Biochemist: A helical proline sits near an acidic strand on our target, a bacterial DUF2442 domain-containing protein. The binder is a 122-residue nanobody.

The target sequence is: MKKHHEVDGIAIERGVLSLVVDGQRIQRDLKQISPALAAATEEAQKEFEVSPSGYGIHWTLIDEDISIDGLLGVAHHPTLSRRSA

The starting binder is: EVQLVESGGGVVQPGGSLRLSCAASGFTFSSYSMYWYRQAAGIERELIASISRRGLTQYADSVKGRFTISRDNSENTMYLQMNSLRAEDTGLYYCVKSNDGFGEEIDNELVWGQGTLVTVSS

Here is the predicted structure of the unmutated complex.
């Protein structure tokens, strides 16, 4: 099975990551989820790729990953978080 | 259970060197970014260095050129080489694991070690 999310609107302002996942607006304090990304330059924060299946976001200049299920608040769910459609 | 155990702290004179180690267990070390924080008395914790899963590093300006973060994925260990130490480097140094790993089960929170004390004094 394949996992996926529709991810839109990724932006970082004043240390807050915001995005829309499957129609749901999400805002998260960067320092709590990725200290490296929070400390990165504005240029590095803008250089990201969403994985093809929407599992995660990869910031290419600093090699930092954030999972989409983690942003949704889905705690340790090995089966659900890795499921494919 | 995730465990992070720092070691290598101690008392050193200004201009001296120390090497901190962080022994990690309970997770797939090679899949996570790792961080060093420090905390001086009466001050909030400061991120001083980070290292990505593939070894890309970042440093706070206050330590750049003097400190080197590294990792040995085969030994599940992260290091901080601290050279040219100054009095203002005195503090409690924490090893920190990132909350998300590449290709791994999701963990929603940073995990902190207990810290190792570094004292720089004459």
């Amino acid at each position: 099975m394949k996992k996926h999310h529709e991810v839109d609107g990724i932006a970082i302002e004043r240390g807050v990551l915001s995005l829309v996942v499957d129609g749901q607006r999400i805002q998260r304090d960067l320092k709590q989820i990725s200290p490296a990304l929070a400390a990165a330059t504005e240029e590095a924060q803008k250089e990201f790729e969403v994985s093809p299946s929407g599992y995660g976001i990869h910031w290419t200049l600093i090699d930092e990953d954030i999972s989409i299920d983690g942003l949704l608040g889905v705690a340790h769910h090995p089966t659900l978080s890795r499921r494919s459609a | 259970e995730v465990q992070l155990v720092e070691s290598g702290g101690g008392v050193v004179q200004p201009g001296g060197s120390l090497r901190l180690s962080c022994a990690a267990s309970g997770f797939t070390f090679s899949s996570y970014s790792m961080y060093w924080y420090r905390q001086a008395a009466g001050i909030e914790r400061e991120l001083i260095a980070s290292i990505s899963r593939r070894g890309l590093t970042q440093y706070a300006d206050s330590v750049k050129g003097r400190f080197t973060i590294s990792r040995d994925n085969s030994e599940n260990t992260m290091y901080l080489q601290m050279n040219s130490l100054r009095a203002e480097d005195t503090g409690l140094y924490y090893c920190v694991k990132s909350n998300d790993g590449f290709g791994e089960e999701i963990d929603n929170e940073l995990v902190w070690g207990q810290g190792t004390l570094v004292t720089v004094s004459s």

How should I read the comparisons?

Structural biologist: Structures and effects on binding are all computed, with none tested experimentally. Numbering is sequential along each chain, without an antibody scheme. Each step is compared with the reference, the best design so far.

Biochemist: What do D100I and I106G, together in CDR3, do to predicted affinity?

Structural biologist: They raise it, and both enter the reference. D100 hydrogen-bonds to target S67, whereas I100 lies against target I33, I66 and G70, plausibly a better match for that nonpolar patch. G106 gives up isoleucine's contacts with target D69 and H76, and the pose shifts. This step alone cannot divide the credit.

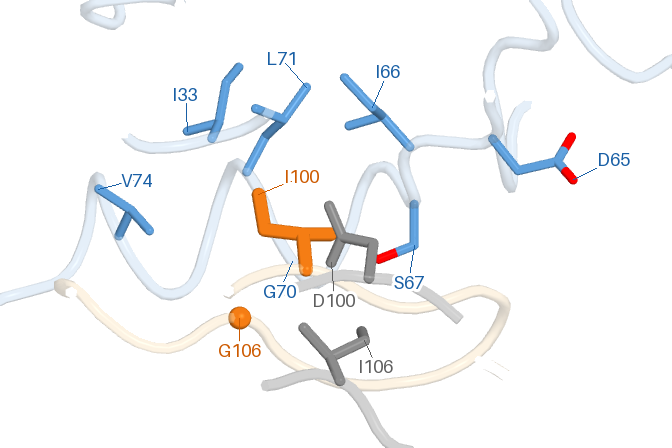
D100I and I106G near target I33, I66, S67 and G70, with old side chains gray, new ones orange and target residues blue. In every panel, a dashed line is a polar contact in that particular model; the text goes by what most predictions agree on, which may be fewer bonds.

Biochemist: Does binding rise after S52L in CDR2?

Structural biologist: No, it is predicted to fall. Serine hydrogen-bonds to target D63; leucine trades that for contact with target A36, I62 and E64, while binder I100 loses target G70. A small polar group seems better suited beside the acidic strand.

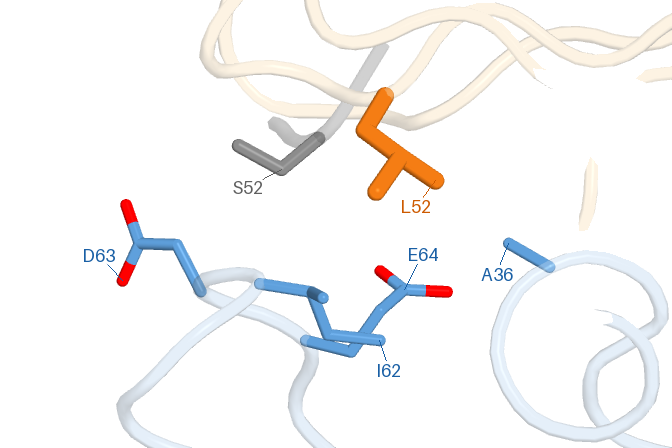
S52L with target A36, I62, D63 and E64.

Biochemist: A basic question, then: what does L56Y in CDR2 do to affinity?

Structural biologist: It raises predicted affinity, so Y56 joins the reference. Tyrosine keeps leucine's contacts with target I62 and D63 and adds a hydrogen bond to the target's L61 backbone. Size and shape change too, so that bond need not be the cause.

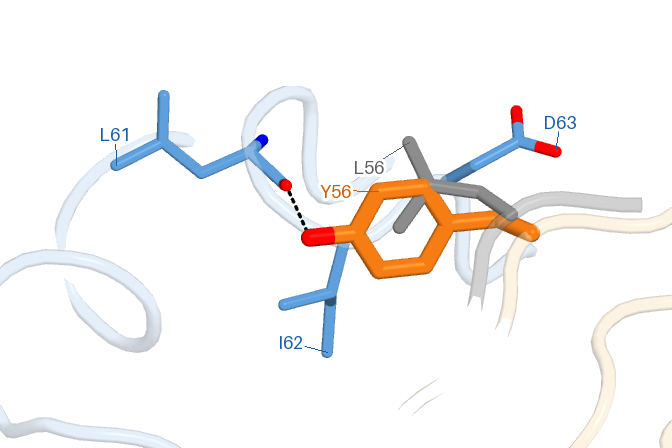
L56Y with target L61, I62 and D63.

Biochemist: Does Q58V in CDR2 leave affinity intact?

Structural biologist: No, modeled affinity drops. Glutamine rests against target I62, while valine finds no lasting partner. The shorter, branched side chain probably cannot reach.

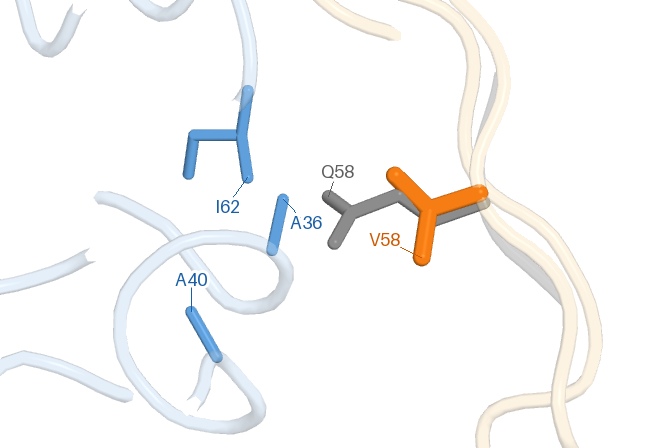
Q58V with target A36, A40 and I62.

Biochemist: Is Y35M in CDR1 harmful or helpful?

Structural biologist: Harmful, by the prediction. Tyrosine covers the helical proline, target P35, and neighboring A36; methionine keeps only the proline. Binder Y56 also loses target L61 and D63, although binder Q58 gains a hydrogen bond to the target's A36 backbone. Poorer coverage of the helix may contribute.

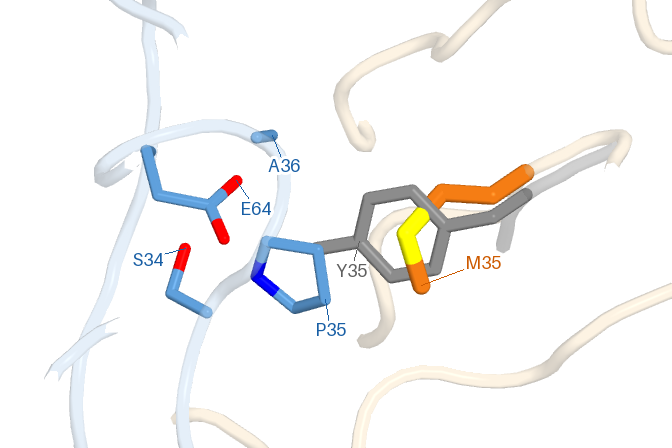
Y35M with target S34, P35, A36 and E64.

Biochemist: Can you tell me whether G103Y in CDR3 damages the interface?

Structural biologist: Binding is expected to hold. Glycine only grazes target S67, and tyrosine makes no consistent contact in the shifted pose. The ring apparently adds nothing, and the reference keeps G103.

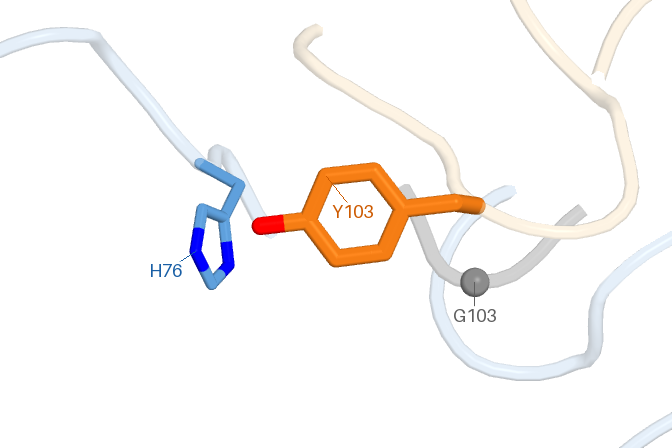
G103Y with target H76.

Biochemist: What do Y35K in CDR1 and Q58D in CDR2 do to affinity together?

Structural biologist: They lower it sharply in the prediction. The original residues touch target P35, A36 and I62, but the variant cannot be placed reliably, so its contacts are unknown. Putting charges against those nonpolar residues may be costly, though neither substitution can be blamed alone.

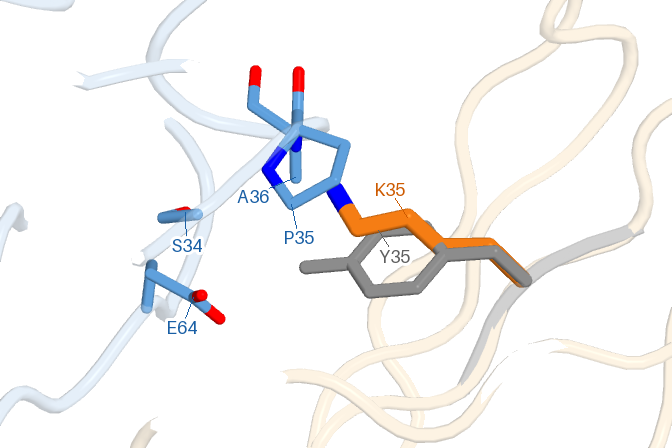
Y35K, with the variant laid onto the earlier design's pose, beside target P35, A36 and E64.

Biochemist: Does binding rise after G101D in CDR3?

Structural biologist: No, predicted binding stays flat, and G101 remains. Glycine brushes target S67; with aspartate the pose shifts and the new side chain has no regular partner.

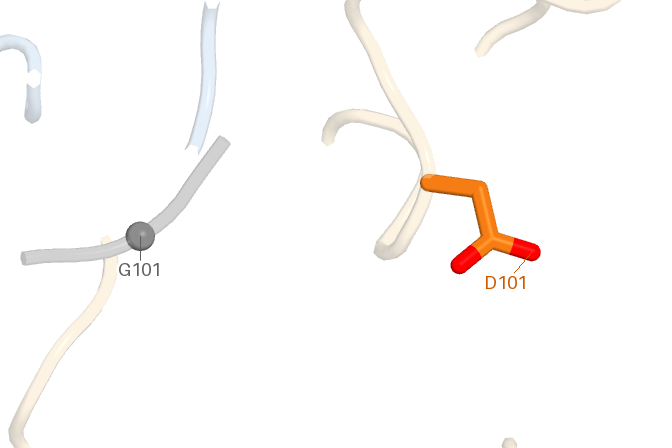
G101D, with the old binder laid onto the new pose and no target residue close enough to draw.

Biochemist: And what does Y56K do to affinity?

Structural biologist: It leaves modeled affinity about where it is, so Y56 stays. Lysine loses the hydrogen bond to target L61 but still lies along target I62 and D63, presumably using its long aliphatic stem. That suggests the bond is dispensable.

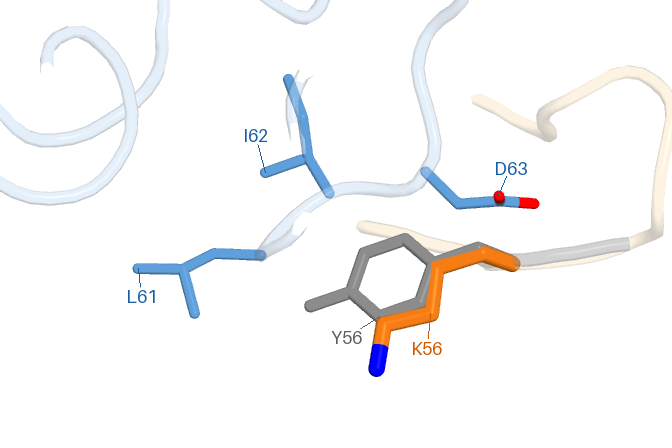
Y56K with target L61, I62 and D63.

Biochemist: Does N108S in CDR3 leave affinity intact?

Structural biologist: Yes, predicted affinity is intact, and the reference is unchanged. Asparagine only skims target V74 and H77, and serine only skims target Q32, so there seems little to lose or gain.

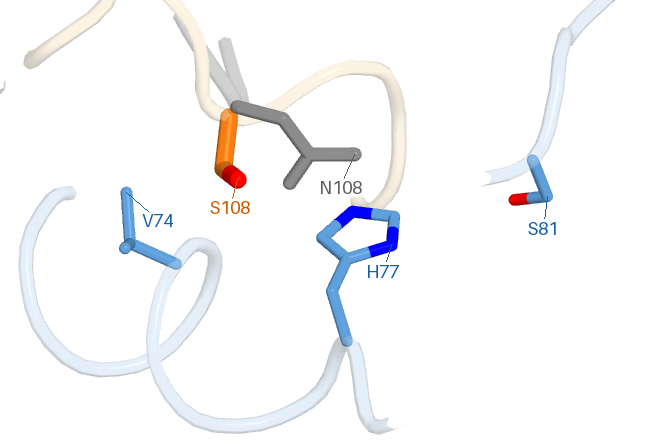
N108S with target V74, H77 and S81.

Biochemist: Is combining R53A in CDR2 with N99Y in CDR3 harmful or helpful?

Structural biologist: Harmful, the models suggest. Alanine removes the salt bridge to target D65. Tyrosine exchanges asparagine's hydrogen bond to the target's Q32 backbone for contact with target I33. Lost charge pairing, added bulk or both could be responsible.

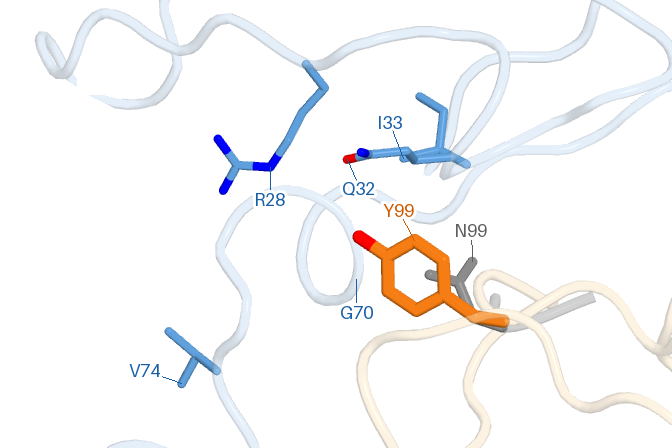
N99Y with target R28, Q32, I33, G70 and V74.

Biochemist: Would R53K damage the interface?

Structural biologist: No, binding is expected to hold, though the reference keeps arginine. Lysine preserves the salt bridge to target D65, while the pose shifts and binder Q58 gains a hydrogen bond to the target's A36 backbone. Either long, positive side chain appears to serve.

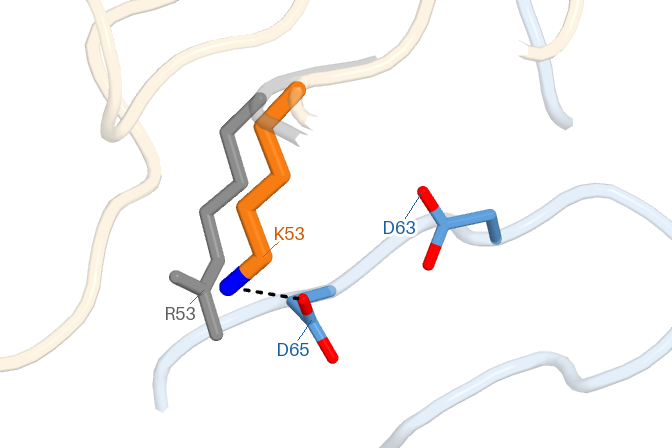
R53K with target D63 and D65.

Biochemist: What does N99A do to the binder's affinity?

Structural biologist: It raises computed affinity, and A99 is carried forward. The hydrogen bond to the target's Q32 backbone gives way to a methyl group against target I33. The pose shifts, and binder G101 forms a backbone-to-backbone hydrogen bond with target S67. A smaller residue may let the loop settle closer.

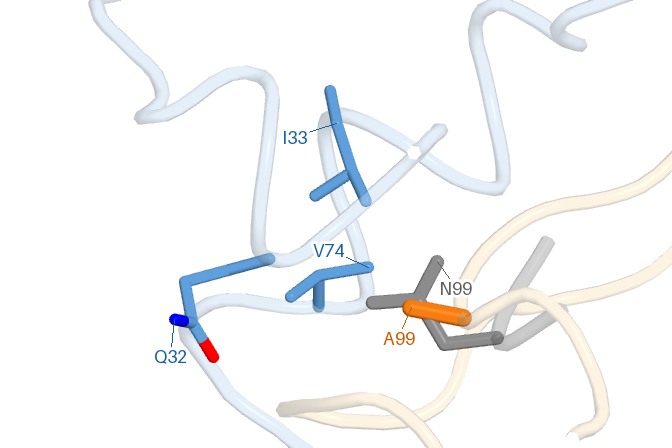
N99A with target Q32, I33 and V74.

Biochemist: Does binding rise after A99W?

Structural biologist: No, it is predicted to fall steeply. Tryptophan reaches target R28 and Q32 as well as I33, yet the backbone bond between binder G101 and target S67 disappears. The large ring probably disturbs the loop's fit, despite touching more of the target.

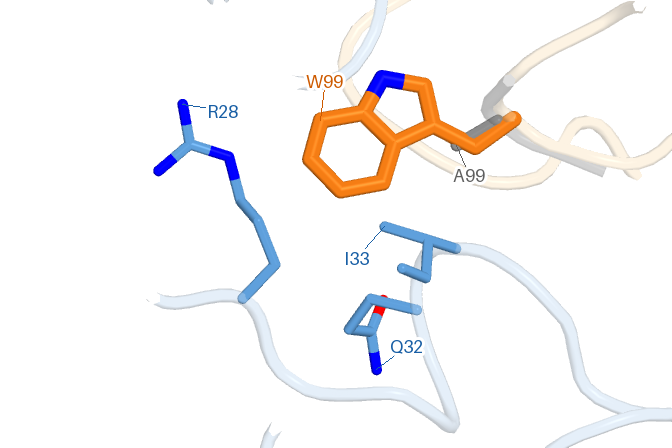
A99W with target R28, Q32 and I33.

Biochemist: Back in CDR2, what does R53H do to affinity?

Structural biologist: It reduces predicted affinity. The salt bridge to target D65 becomes a hydrogen bond, and binder F102 loses target Y55. New contacts from binder I100 and N108 to target S67 and R28 do not compensate. Histidine, shorter and mostly neutral, is probably a poorer partner for aspartate.

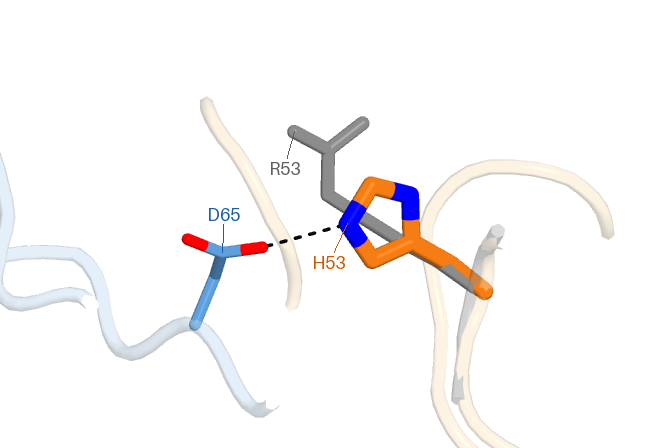
R53H with target D65.

Biochemist: Does Y35L leave affinity intact?

Structural biologist: Yes, in the model it does, and Y35 stays in the reference. Leucine covers both target P35 and A36, which methionine does not, and binder A99 gains a backbone hydrogen bond with target I33. Nonpolar coverage seems to matter more than aromaticity.

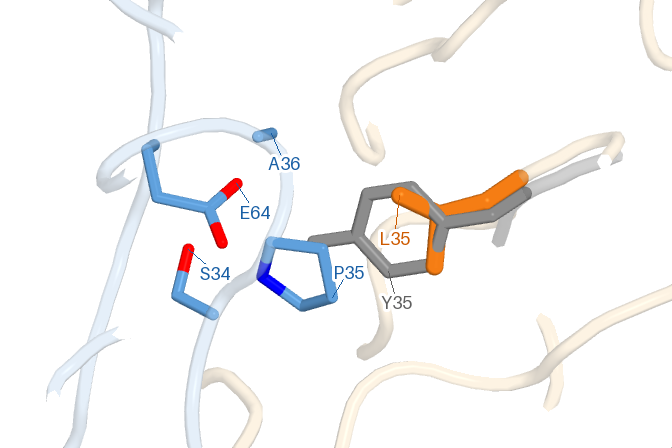
Y35L with target S34, P35, A36 and E64.

Biochemist: Are N108M and L110Y, together in CDR3, harmful or helpful?

Structural biologist: Harmful, according to the prediction. M108 just brushes target H77, where asparagine has no stable contact. Y110 keeps leucine's contacts with target Q32 and P35 and adds hydrogen bonds to the target backbone at K31, Q32 and S34. However, binder Y37 loses target P35, and binder A99 loses target I33. Those losses may outweigh the new bonds, but neither substitution is isolated.

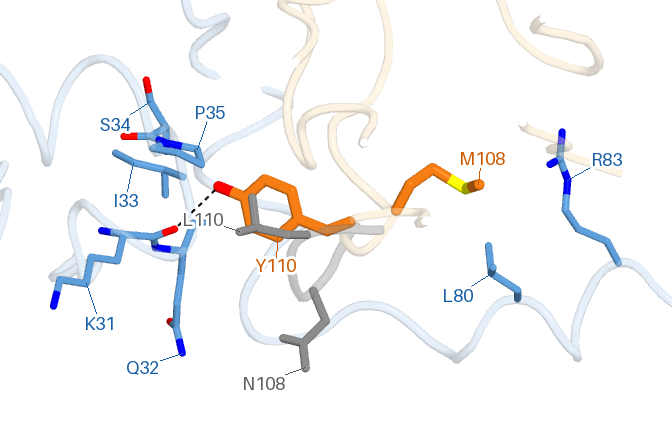
L110Y and N108M with target K31, Q32, I33, S34 and P35.

Biochemist: Can you tell me whether I100D damages the interface?

Structural biologist: Yes, predicted binding suffers greatly. Aspartate keeps target I66 and hydrogen-bonds to the target's S67 backbone, but gives up target I33, G70 and L71. The pose shifts, rearranging CDR2 contacts too: binder R54 loses target H58 and D65. This single reversal supports a need for nonpolar bulk at binder position 100, where a carboxylate would be costly to strip of water.

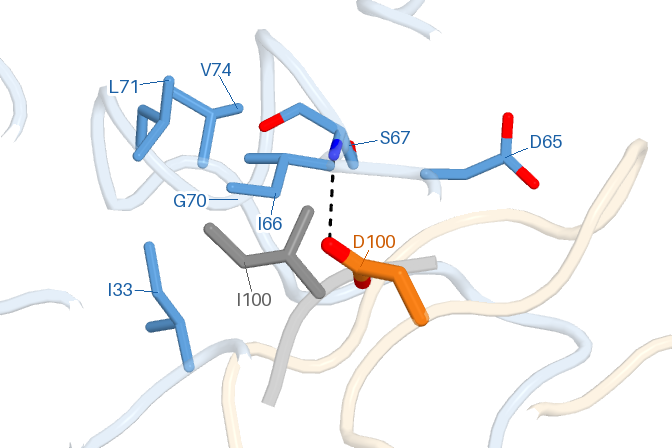
I100D with target I33, I66, S67, G70 and L71.

Biochemist: What does Y56F do to affinity?

Structural biologist: Nothing meaningful; predicted affinity holds steady, and Y56 remains. Removing the hydroxyl removes the bond to target L61, while the ring still meets target I62 and D63. As with lysine, that seems sufficient. Leucine touches the same residues, so the contacts do not explain its lower rank.

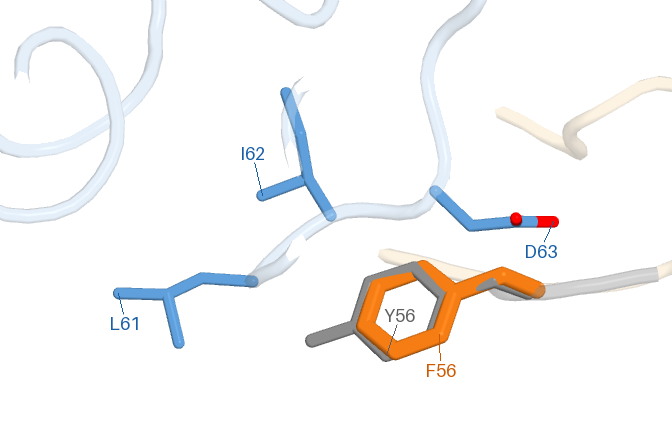
Y56F with target L61, I62 and D63.

Biochemist: Which design ranks best overall?

Structural biologist: The one carrying L56Y, N99A, D100I and I106G. It is predicted to bind far better than the start, with a confidently modeled interface.

Its sequence is: EVQLVESGGGVVQPGGSLRLSCAASGFTFSSYSMYWYRQAAGIERELIASISRRGYTQYADSVKGRFTISRDNSENTMYLQMNSLRAEDTGLYYCVKSAIGFGEEGDNELVWGQGTLVTVSS

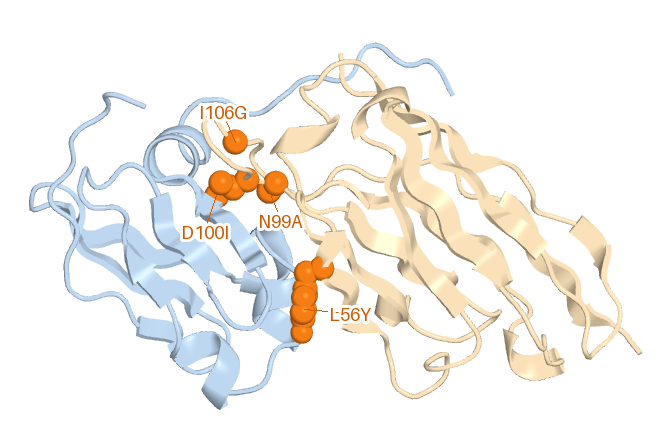
The whole final complex, with the target pale blue, the binder pale orange and side chains that differ from the start as orange spheres.

Biochemist: So what does this target want from a binder?

Structural biologist: In CDR3, the predictions favor hydrophobic I100 against target I33, I66, G70 and L71, beside a small A99 that appears to let binder G101 pair with the target's S67 backbone. Around target P35, they favor tyrosine or leucine at binder position 35, accompanied by L110 and the framework's Y37 and L47.

Along the acidic strand, they favor small, polar S52 facing target D63 and arginine or lysine at binder position 53 facing target D65, with binder R54 bridging both aspartates. Against target I62, binder position 56 accepts tyrosine, phenylalanine or lysine, and position 58 does better with glutamine than valine.

On the binder, the predictions argue against aspartate at 100, bulk at 52 or 99, losing the positive charge at 53, and charging 35 and 58 together. Added contacts seem worthwhile only when the existing fit survives them.